The target is elongation factor P from Candidatus Berkelbacteria.

Target sequence, possibly a single domain of the protein: MLNIAQLKVGTKFEYKDEPWIVLESNHLKLGRGGGIQQLKIKNLLNGKIVNQNIKGNEKFEEADIQTKNIQFLYTSNDESFFMDCADFEQFIIKTDLIENKLKFIKSEQNVSGVFYQDKLIEINLPDKVTMKVIGAETGLKGDRQSAGTKPVTIETGAIIQAPLFIKKDDLIVINTQNGTYSERKK

Starting binder, a minibinder of 70 residues: MSPEEQMEVLKAEMRAIKKKMDDLEESGISKDSKEYKKEMEELRKALRKVVRKFVKVLKKYMAEKKKEKQ

Backbone model:
């Protein structure tokens, strides 16, 4: 059981039968004892963010949130399949929940899986990944690019902007948080 | 052998390889030694091969399950 003072940034708790995480927490003291805990909280299932004030001695359960090392297997239809790196159990998550991250996950890529009550609800990528370029423009076909970048296709099939000197078969490092080229690997 | 049975056999192979990796980690051999690095890399390669086989079987299984529902 958690009291209002224990609802600090990073605390994961049950609220209205769903798991939430505290993003911001402010305690406002009232002159007669007791207080108000002002929270900004995020629903871990759907990503909604709300502001919530908690009064008095309200109590909460900790949310059963675990992280595990998992690896990507493949996507079939609207489902993406992962496997636990330690016990090899399989997990499914709807592809649209991870669509923006899937561009940066190659086969057998290890990621961190976020689980609520044994259900995979989110994945976290390493900050940087190395990808092979499988397509890059090599010829002159018109106007020069004033920005000094061009679209390249990486081994996952995604298209990113990269410097003009990048060629097919180069290995490049990508920042997974914003989808940008970081550097070329030797 | 059915796809379900094939997948269970392949998971058993994965667990056996993982046990060998765990035993190597607990052996007292320095993780910086050439011996440790070489053996661990061979185990990782073996595990990747088994996982790839598992994915092939899983794809077949899921395609067959989809046809049975139609």
């Amino acid at each position: 059981m958690l009291n209002i003072a224990q609802l600090k940034v990073g605390t994961k708790f049950e609220y209205k039968d769903e798991p939430w995480i505290v993003l911001e927490s402010n305690h406002l003291k009232l002159g007669r004892g007791g207080g108000i805990q002002q929270l900004k909280i995020k629903n871990l299932l759907n990503g909604k963010i709300v502001n919530q004030n908690i009064k008095g001695n309200e109590k909460f359960e900790e949310a059963d949130i675990q992280t595990k090392n998992i690896q990507f297997l493949y996507t079939s239809n609207d489902e993406s399949f992962f496997m636990d790196c330690a016990d090899f159990e399989q997990f499914i998550i709807k592809t649209d929940l991870i669509e923006n991250k899937l561009k940066f996950i190659k086969s057998e890529q290890n990621v961190s899986g976020v689980f609520y009550q044994d259900k995979l609800i989110e994945i976290n990528l390493p900050d940087k990944v190395t990808m092979k370029v499988i397509g890059a423009e090599t010829g002159l076909k018109g106007d020069r690019q004033s920005a000094g970048t061009k679209p390249v296709t990486i081994e996952t099939g995604a298209i990113i902007q990269a410097p003009l000197f990048i060629k097919k078969d180069d290995l490049i490092v990508i920042n997974t948080q914003n989808g940008t080229y970081s550097e070329r690997k030797k | 052998m059915s796809p379900e049975e094939q997948m269970e056999v392949l998971k058993a192979e994965m667990r056996a390889i993982k046990k060998k990796m765990d035993d190597l980690e607990e052996s007292g051999i320095s993780k910086d030694s050439k011996e440790y690095k070489k053996e661990m890399e061979e185990l990782r390669k073996a595990l990747r091969k088994v996982v790839r086989k598992f994915v092939k079987v899983l794809k077949k299984y899921m395609a067959e399950k989809k046809k049975e529902k139609q």

All structures and binding effects here are model predictions, and experiments might show something different.

## Round 1: R15P

Changing the binder's R15 to proline gives a predicted loss of affinity. R15 sits in the binder's first helix and rests against F88, an aromatic residue in a strand of the target. P15 still reaches F88, so a missing contact does not account for the result.

The likelier cause is the backbone. Proline has no amide hydrogen to give to a helix, and its ring crowds the preceding turn, so it may distort the stretch that faces F88. The starting design remains the best design so far.

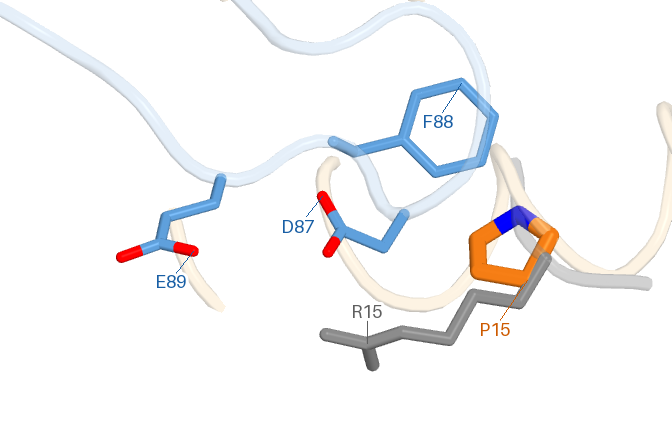
R15P near target residues D87, F88 and E89, with the old side chain in gray, the new one in orange and the target's residues in blue. In every panel, a dashed line is a polar contact in that particular model; the text goes by what most predictions agree on, which may be fewer bonds.

## Round 2: L47I

With L47I, in the binder's second helix, predicted affinity stays about the same. Both leucine and isoleucine lie against the target's F88, offering its ring a nonpolar side chain of the same size.

The surrounding contacts shift a little. The binder's V51 loses touch with the target's M83, while the binder's F54 picks up M83 and lets go of the target's Q90. These exchanges may roughly cancel. The design keeps L47.

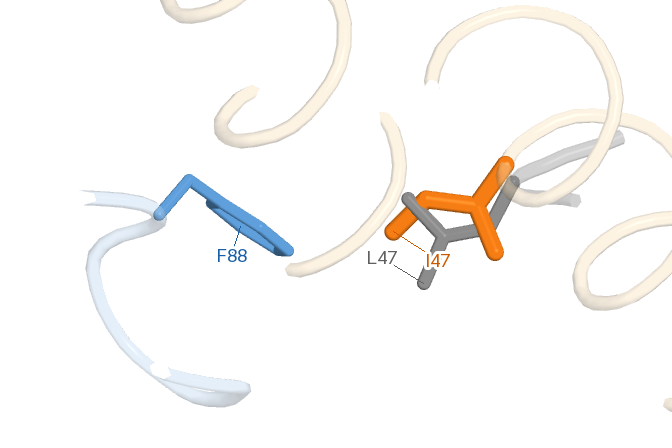
L47I beside the target's F88.

## Round 3: R52G

R52G leaves predicted affinity essentially unchanged. In the second helix, the binder's R52 lies along the target's E108 and forms a salt bridge with it. Glycine has no side chain and makes no lasting contact with the target.

Losing that bridge at no evident cost suggests it contributes little. This is common for charged pairs open to water, where the attraction is largely offset by the solvation each partner gives up. R52 stays.

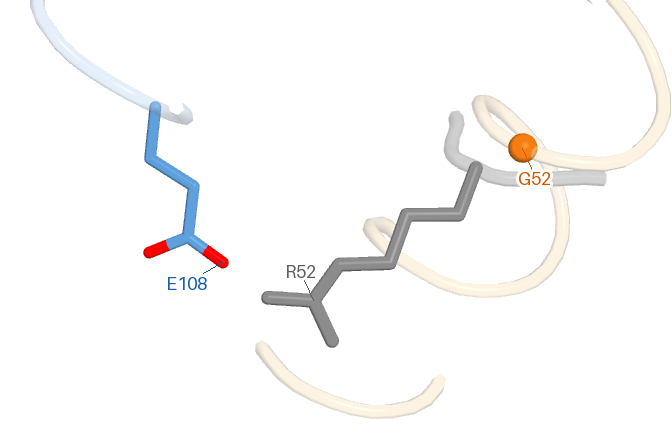
R52G and the target's E108.

## Round 4: K18V

Predicted affinity falls when the binder's K18 becomes valine. From the first helix, K18 sits against the target's F88, whereas the shorter V18 only grazes it. The binder's L47 also loses its contact with F88. New contacts from the binder's K11 to the target's F88, and from the binder's F54 to the target's M83, do not make up the difference.

Although lysine is charged, its long hydrocarbon stem can cover an aromatic ring. Valine is more hydrophobic but probably lacks the reach, and its branching near the backbone suits a helix less well. The change is dropped.

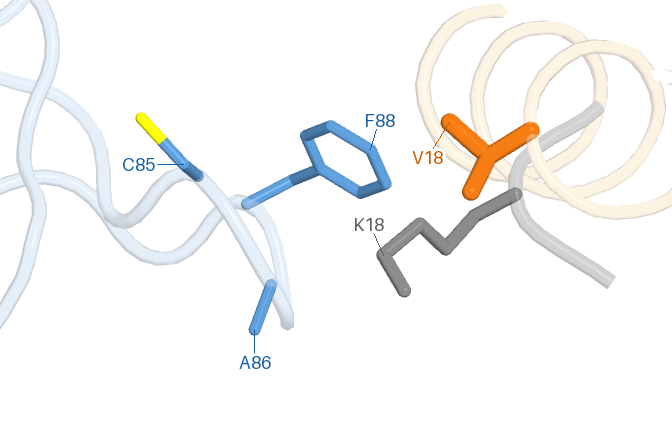
K18V near target residues C85, A86 and F88.

## Round 5: K19A

Replacing the binder's K19 with alanine makes no appreciable difference to predicted affinity. Neither residue has a sustained contact with the target. Position 19 directly follows K18, but each step along a helix turns a side chain by about 100 degrees, so neighbours in sequence can have very different roles. The best design so far retains K19.

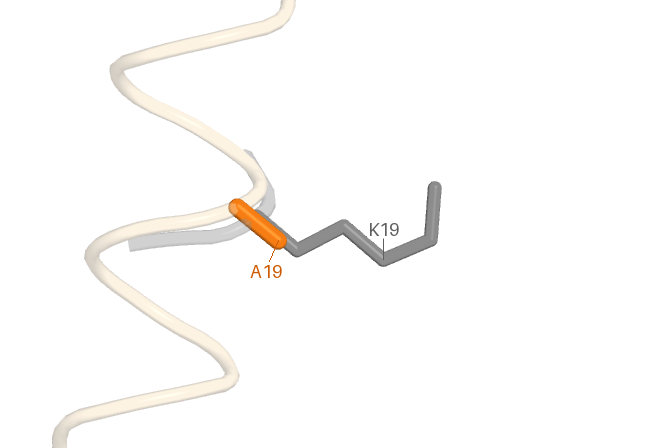
K19A, with no target residue close enough to be drawn.

## Round 6: K59R

K59R brings neither a predicted gain nor a predicted loss. The binder's K59, in the second helix, leans on the target's Y74, and arginine does the same. Both have a long stem and a positive tip, which suit the face of a tyrosine ring, and they appear interchangeable here. K59 is kept.

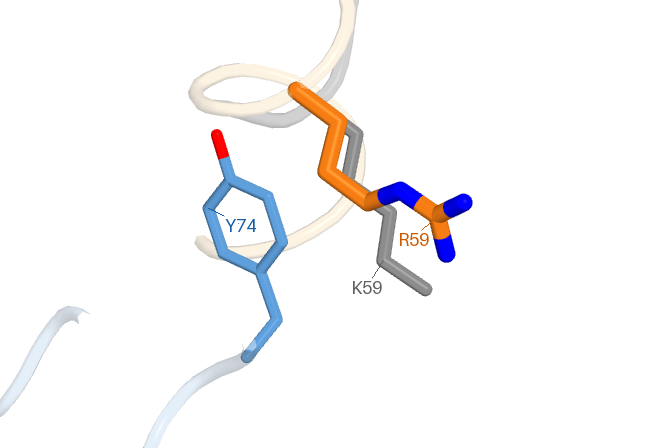
K59R beside the target's Y74.

## Round 7: R52E

Reversing the charge at binder position 52 with R52E leaves predicted affinity about level. The salt bridge to the target's E108 disappears, and E52 puts a negative charge close to that glutamate.

Such a pairing looks unfavorable, yet it fares much like arginine and glycine. Taken together, the variants suggest that this position matters little, perhaps because water screens the charges and the side chains can move apart. The change is not carried forward.

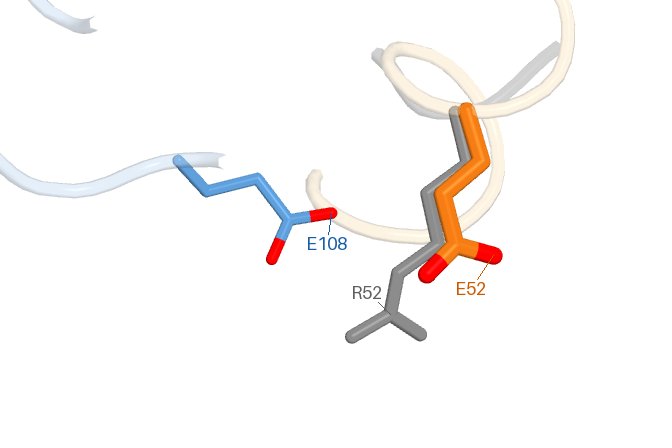
R52E and the target's E108.

## Round 8: E39R

Predicted affinity holds steady with E39R, a charge reversal early in the binder's second helix. Neither glutamate nor arginine makes a persistent contact with the target from here. Making the binder more positive at this distance from the interface seems to offer nothing, and E39 remains.

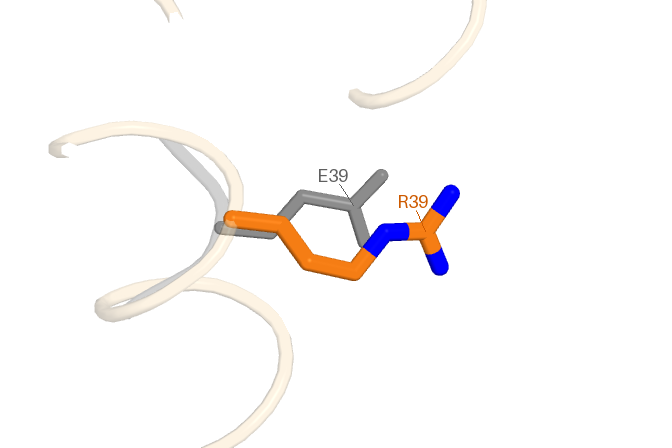
E39R, with no target residue near enough to show.

## Round 9: F54Q

F54Q causes a large predicted loss. The binder's F54, in the second helix, lies against the target's Q90, and it also reached the target's M83 in rounds 2 and 4. With glutamine in its place, the binder can no longer be placed reliably on the target, so there are no new contacts to interpret.

A reasonable inference is that the broad, nonpolar ring fills space that a flexible polar side chain cannot. It may also help hold the binder's own helices together. The design keeps F54.

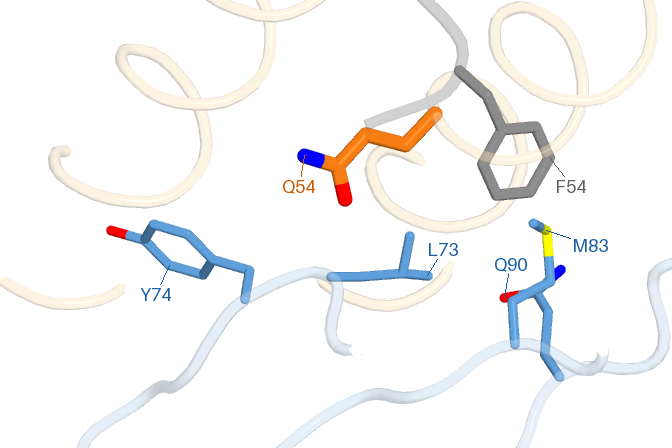
F54Q near target residues L73, Y74, M83 and Q90.

## Round 10: K11E

Predicted affinity falls sharply with K11E, in the binder's first helix. K11 only brushes the target's F88 and Q90, and E11 retains just the faint contact with F88.

So small a difference in contacts does not explain so large a loss, but charge might. This part of the target includes the acidic D87 and E89, which could attract a lysine and repel a glutamate without close contact. K11 stays in place.

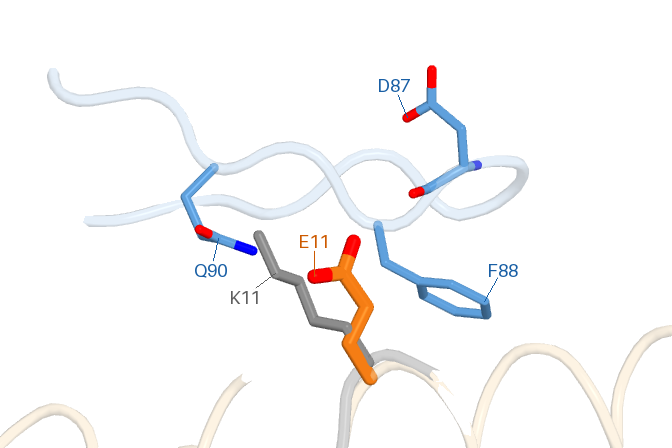
K11E near target residues D87, F88 and Q90.

## Round 11: M14D

Changing the binder's M14 to aspartate produces a large predicted loss. M14 extends from the first helix to meet the target's M83 and F88, a nonpolar patch well matched to a long, flexible methionine. The D14 variant has no dependable predicted position on the target.

Aspartate is short and charged, so it would probably leave a gap while forcing a carboxylate against a surface that cannot replace its water. It is also a poor helix former. M14 is retained.

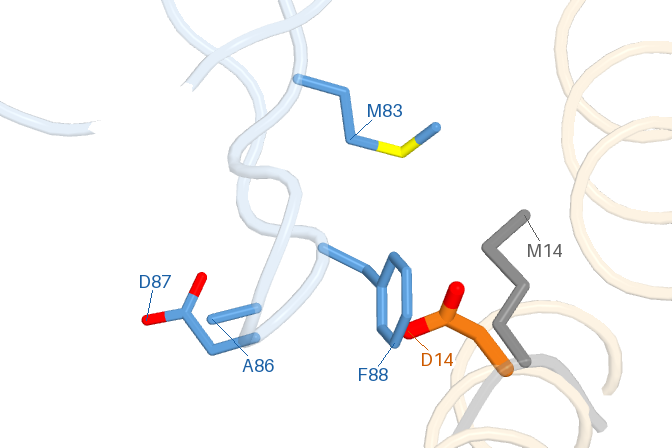
M14D, with the variant laid onto the earlier design's pose, near target residues M83, A86, D87 and F88.

## Round 12: M62L

M62L has little or no effect on predicted affinity. The binder's M62, late in the second helix, rests on the target's F81. Leucine keeps that contact and also reaches the target's Y74.

Either nonpolar side chain seems adequate for these aromatic rings, and the added contact brings no evident benefit. The starting design is still the best design so far.

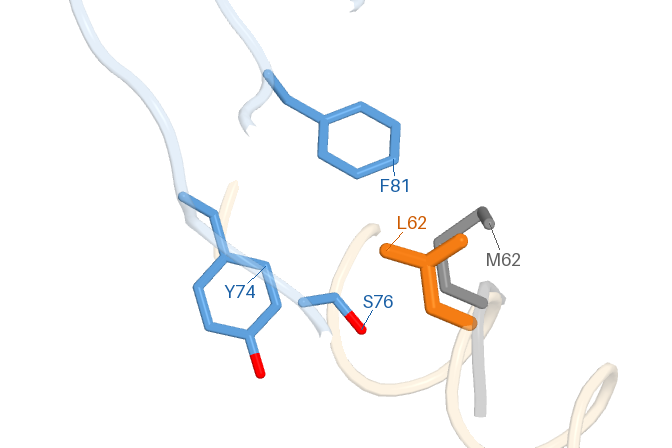
M62L near target residues Y74, S76 and F81.

## Round 13: K66R

The change K66R yields a predicted gain. Near the end of the binder's second helix, K66 makes only a glancing contact with N77, in a loop of the target. R66 brushes both N77 and the acidic E79. Elsewhere, the binder's F54 gains contact with the target's M83.

Arginine reaches slightly farther than lysine and spreads its charge over a flat group with several hydrogen-bond donors, which may suit an amide and a carboxylate lying close together. The contacts are light, so this explanation is tentative. K66R is carried forward, and this variant becomes the best design so far.

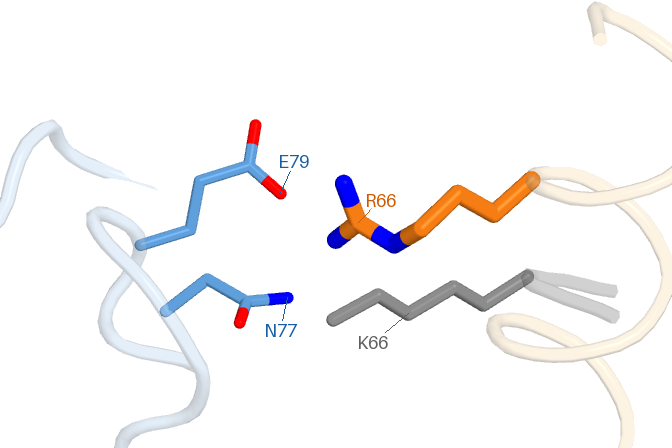
K66R beside the target's N77 and E79.

## Round 14: R48Q

Predicted affinity rises when R48Q is added to the design carrying R66. The binder's R48, in the second helix, lies against the target's E108 without forming a salt bridge. Q48 preserves that contact and adds a hydrogen bond to Q71, in a target strand. The contact between the binder's F54 and the target's M83 is lost again.

Glutamine's amide can both donate and accept hydrogen bonds, and its shorter length may line it up better with Q71. That new bond is a plausible source of the gain. The best design so far now has both Q48 and R66.

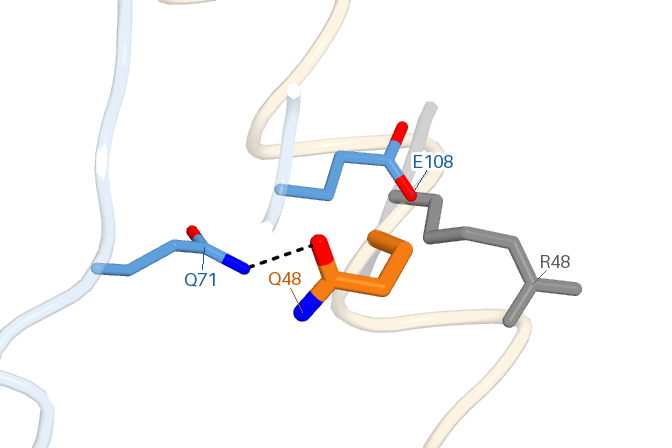
R48Q beside the target's Q71 and E108.

## Round 15: K19A

Made this time alongside Q48 and R66, K19A again leaves predicted affinity about where it was. As in round 5, neither lysine nor alanine at this binder position holds a contact with the target. The change is not kept.

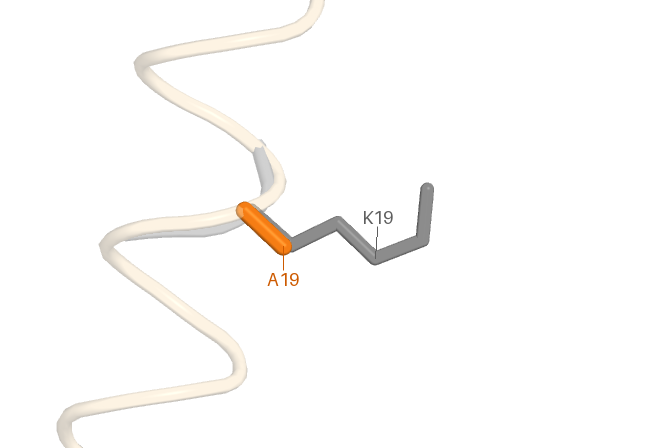
K19A, again with no target residue close enough to be drawn.

## The final design

The best design overall comes from round 14: MSPEEQMEVLKAEMRAIKKKMDDLEESGISKDSKEYKKEMEELRKALQKVVRKFVKVLKKYMAEKRKEKQ

It differs from the start by R48Q and K66R, which together give a large predicted gain, and its interface is modelled with confidence. In this final structure, the binder's R66 lies against the target's N77 and forms a salt bridge with E79. The binder's K11 forms a salt bridge with the target's E89, which supports the charge explanation in round 10.

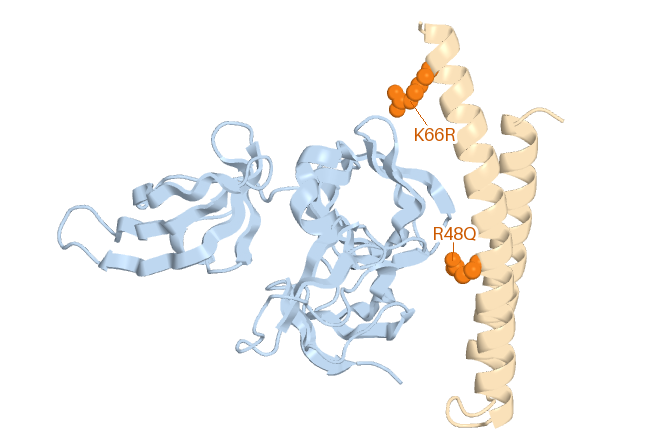
The whole final complex, with the target in pale blue, the binder in pale orange and the side chains that differ from the start as orange spheres.

## What this target wants from a binder

The predictions favor a helical binder that covers the target's exposed nonpolar strand residues. Binder positions 14 and 54 appear central, with a long nonpolar side chain at 14 against the target's M83 and F88, and an aromatic ring at 54 beside Q90. The target's F88 is further covered by the long stems of binder residues R15 and K18, and by leucine or isoleucine at 47.

Along the second helix, the binder's V51, V55 and L58 meet the target's M83, L73 and Y74 respectively, though none was varied. Lysine or arginine serves at binder position 59 against the target's Y74, as does methionine or leucine at 62 against F81.

Around this core, the predictions favor lysine at binder position 11 for the target's E89, glutamine at 48 for Q71, and arginine at 66 for N77 and E79. Binder positions 19, 39 and 52 tolerate the changes tried, even though R52 forms a salt bridge. The changes predicted to cost most are a negative charge at 11 or 14 and a polar glutamine at 54. Proline at 15 and a short, branched valine at 18 are also predicted to weaken binding and are best avoided.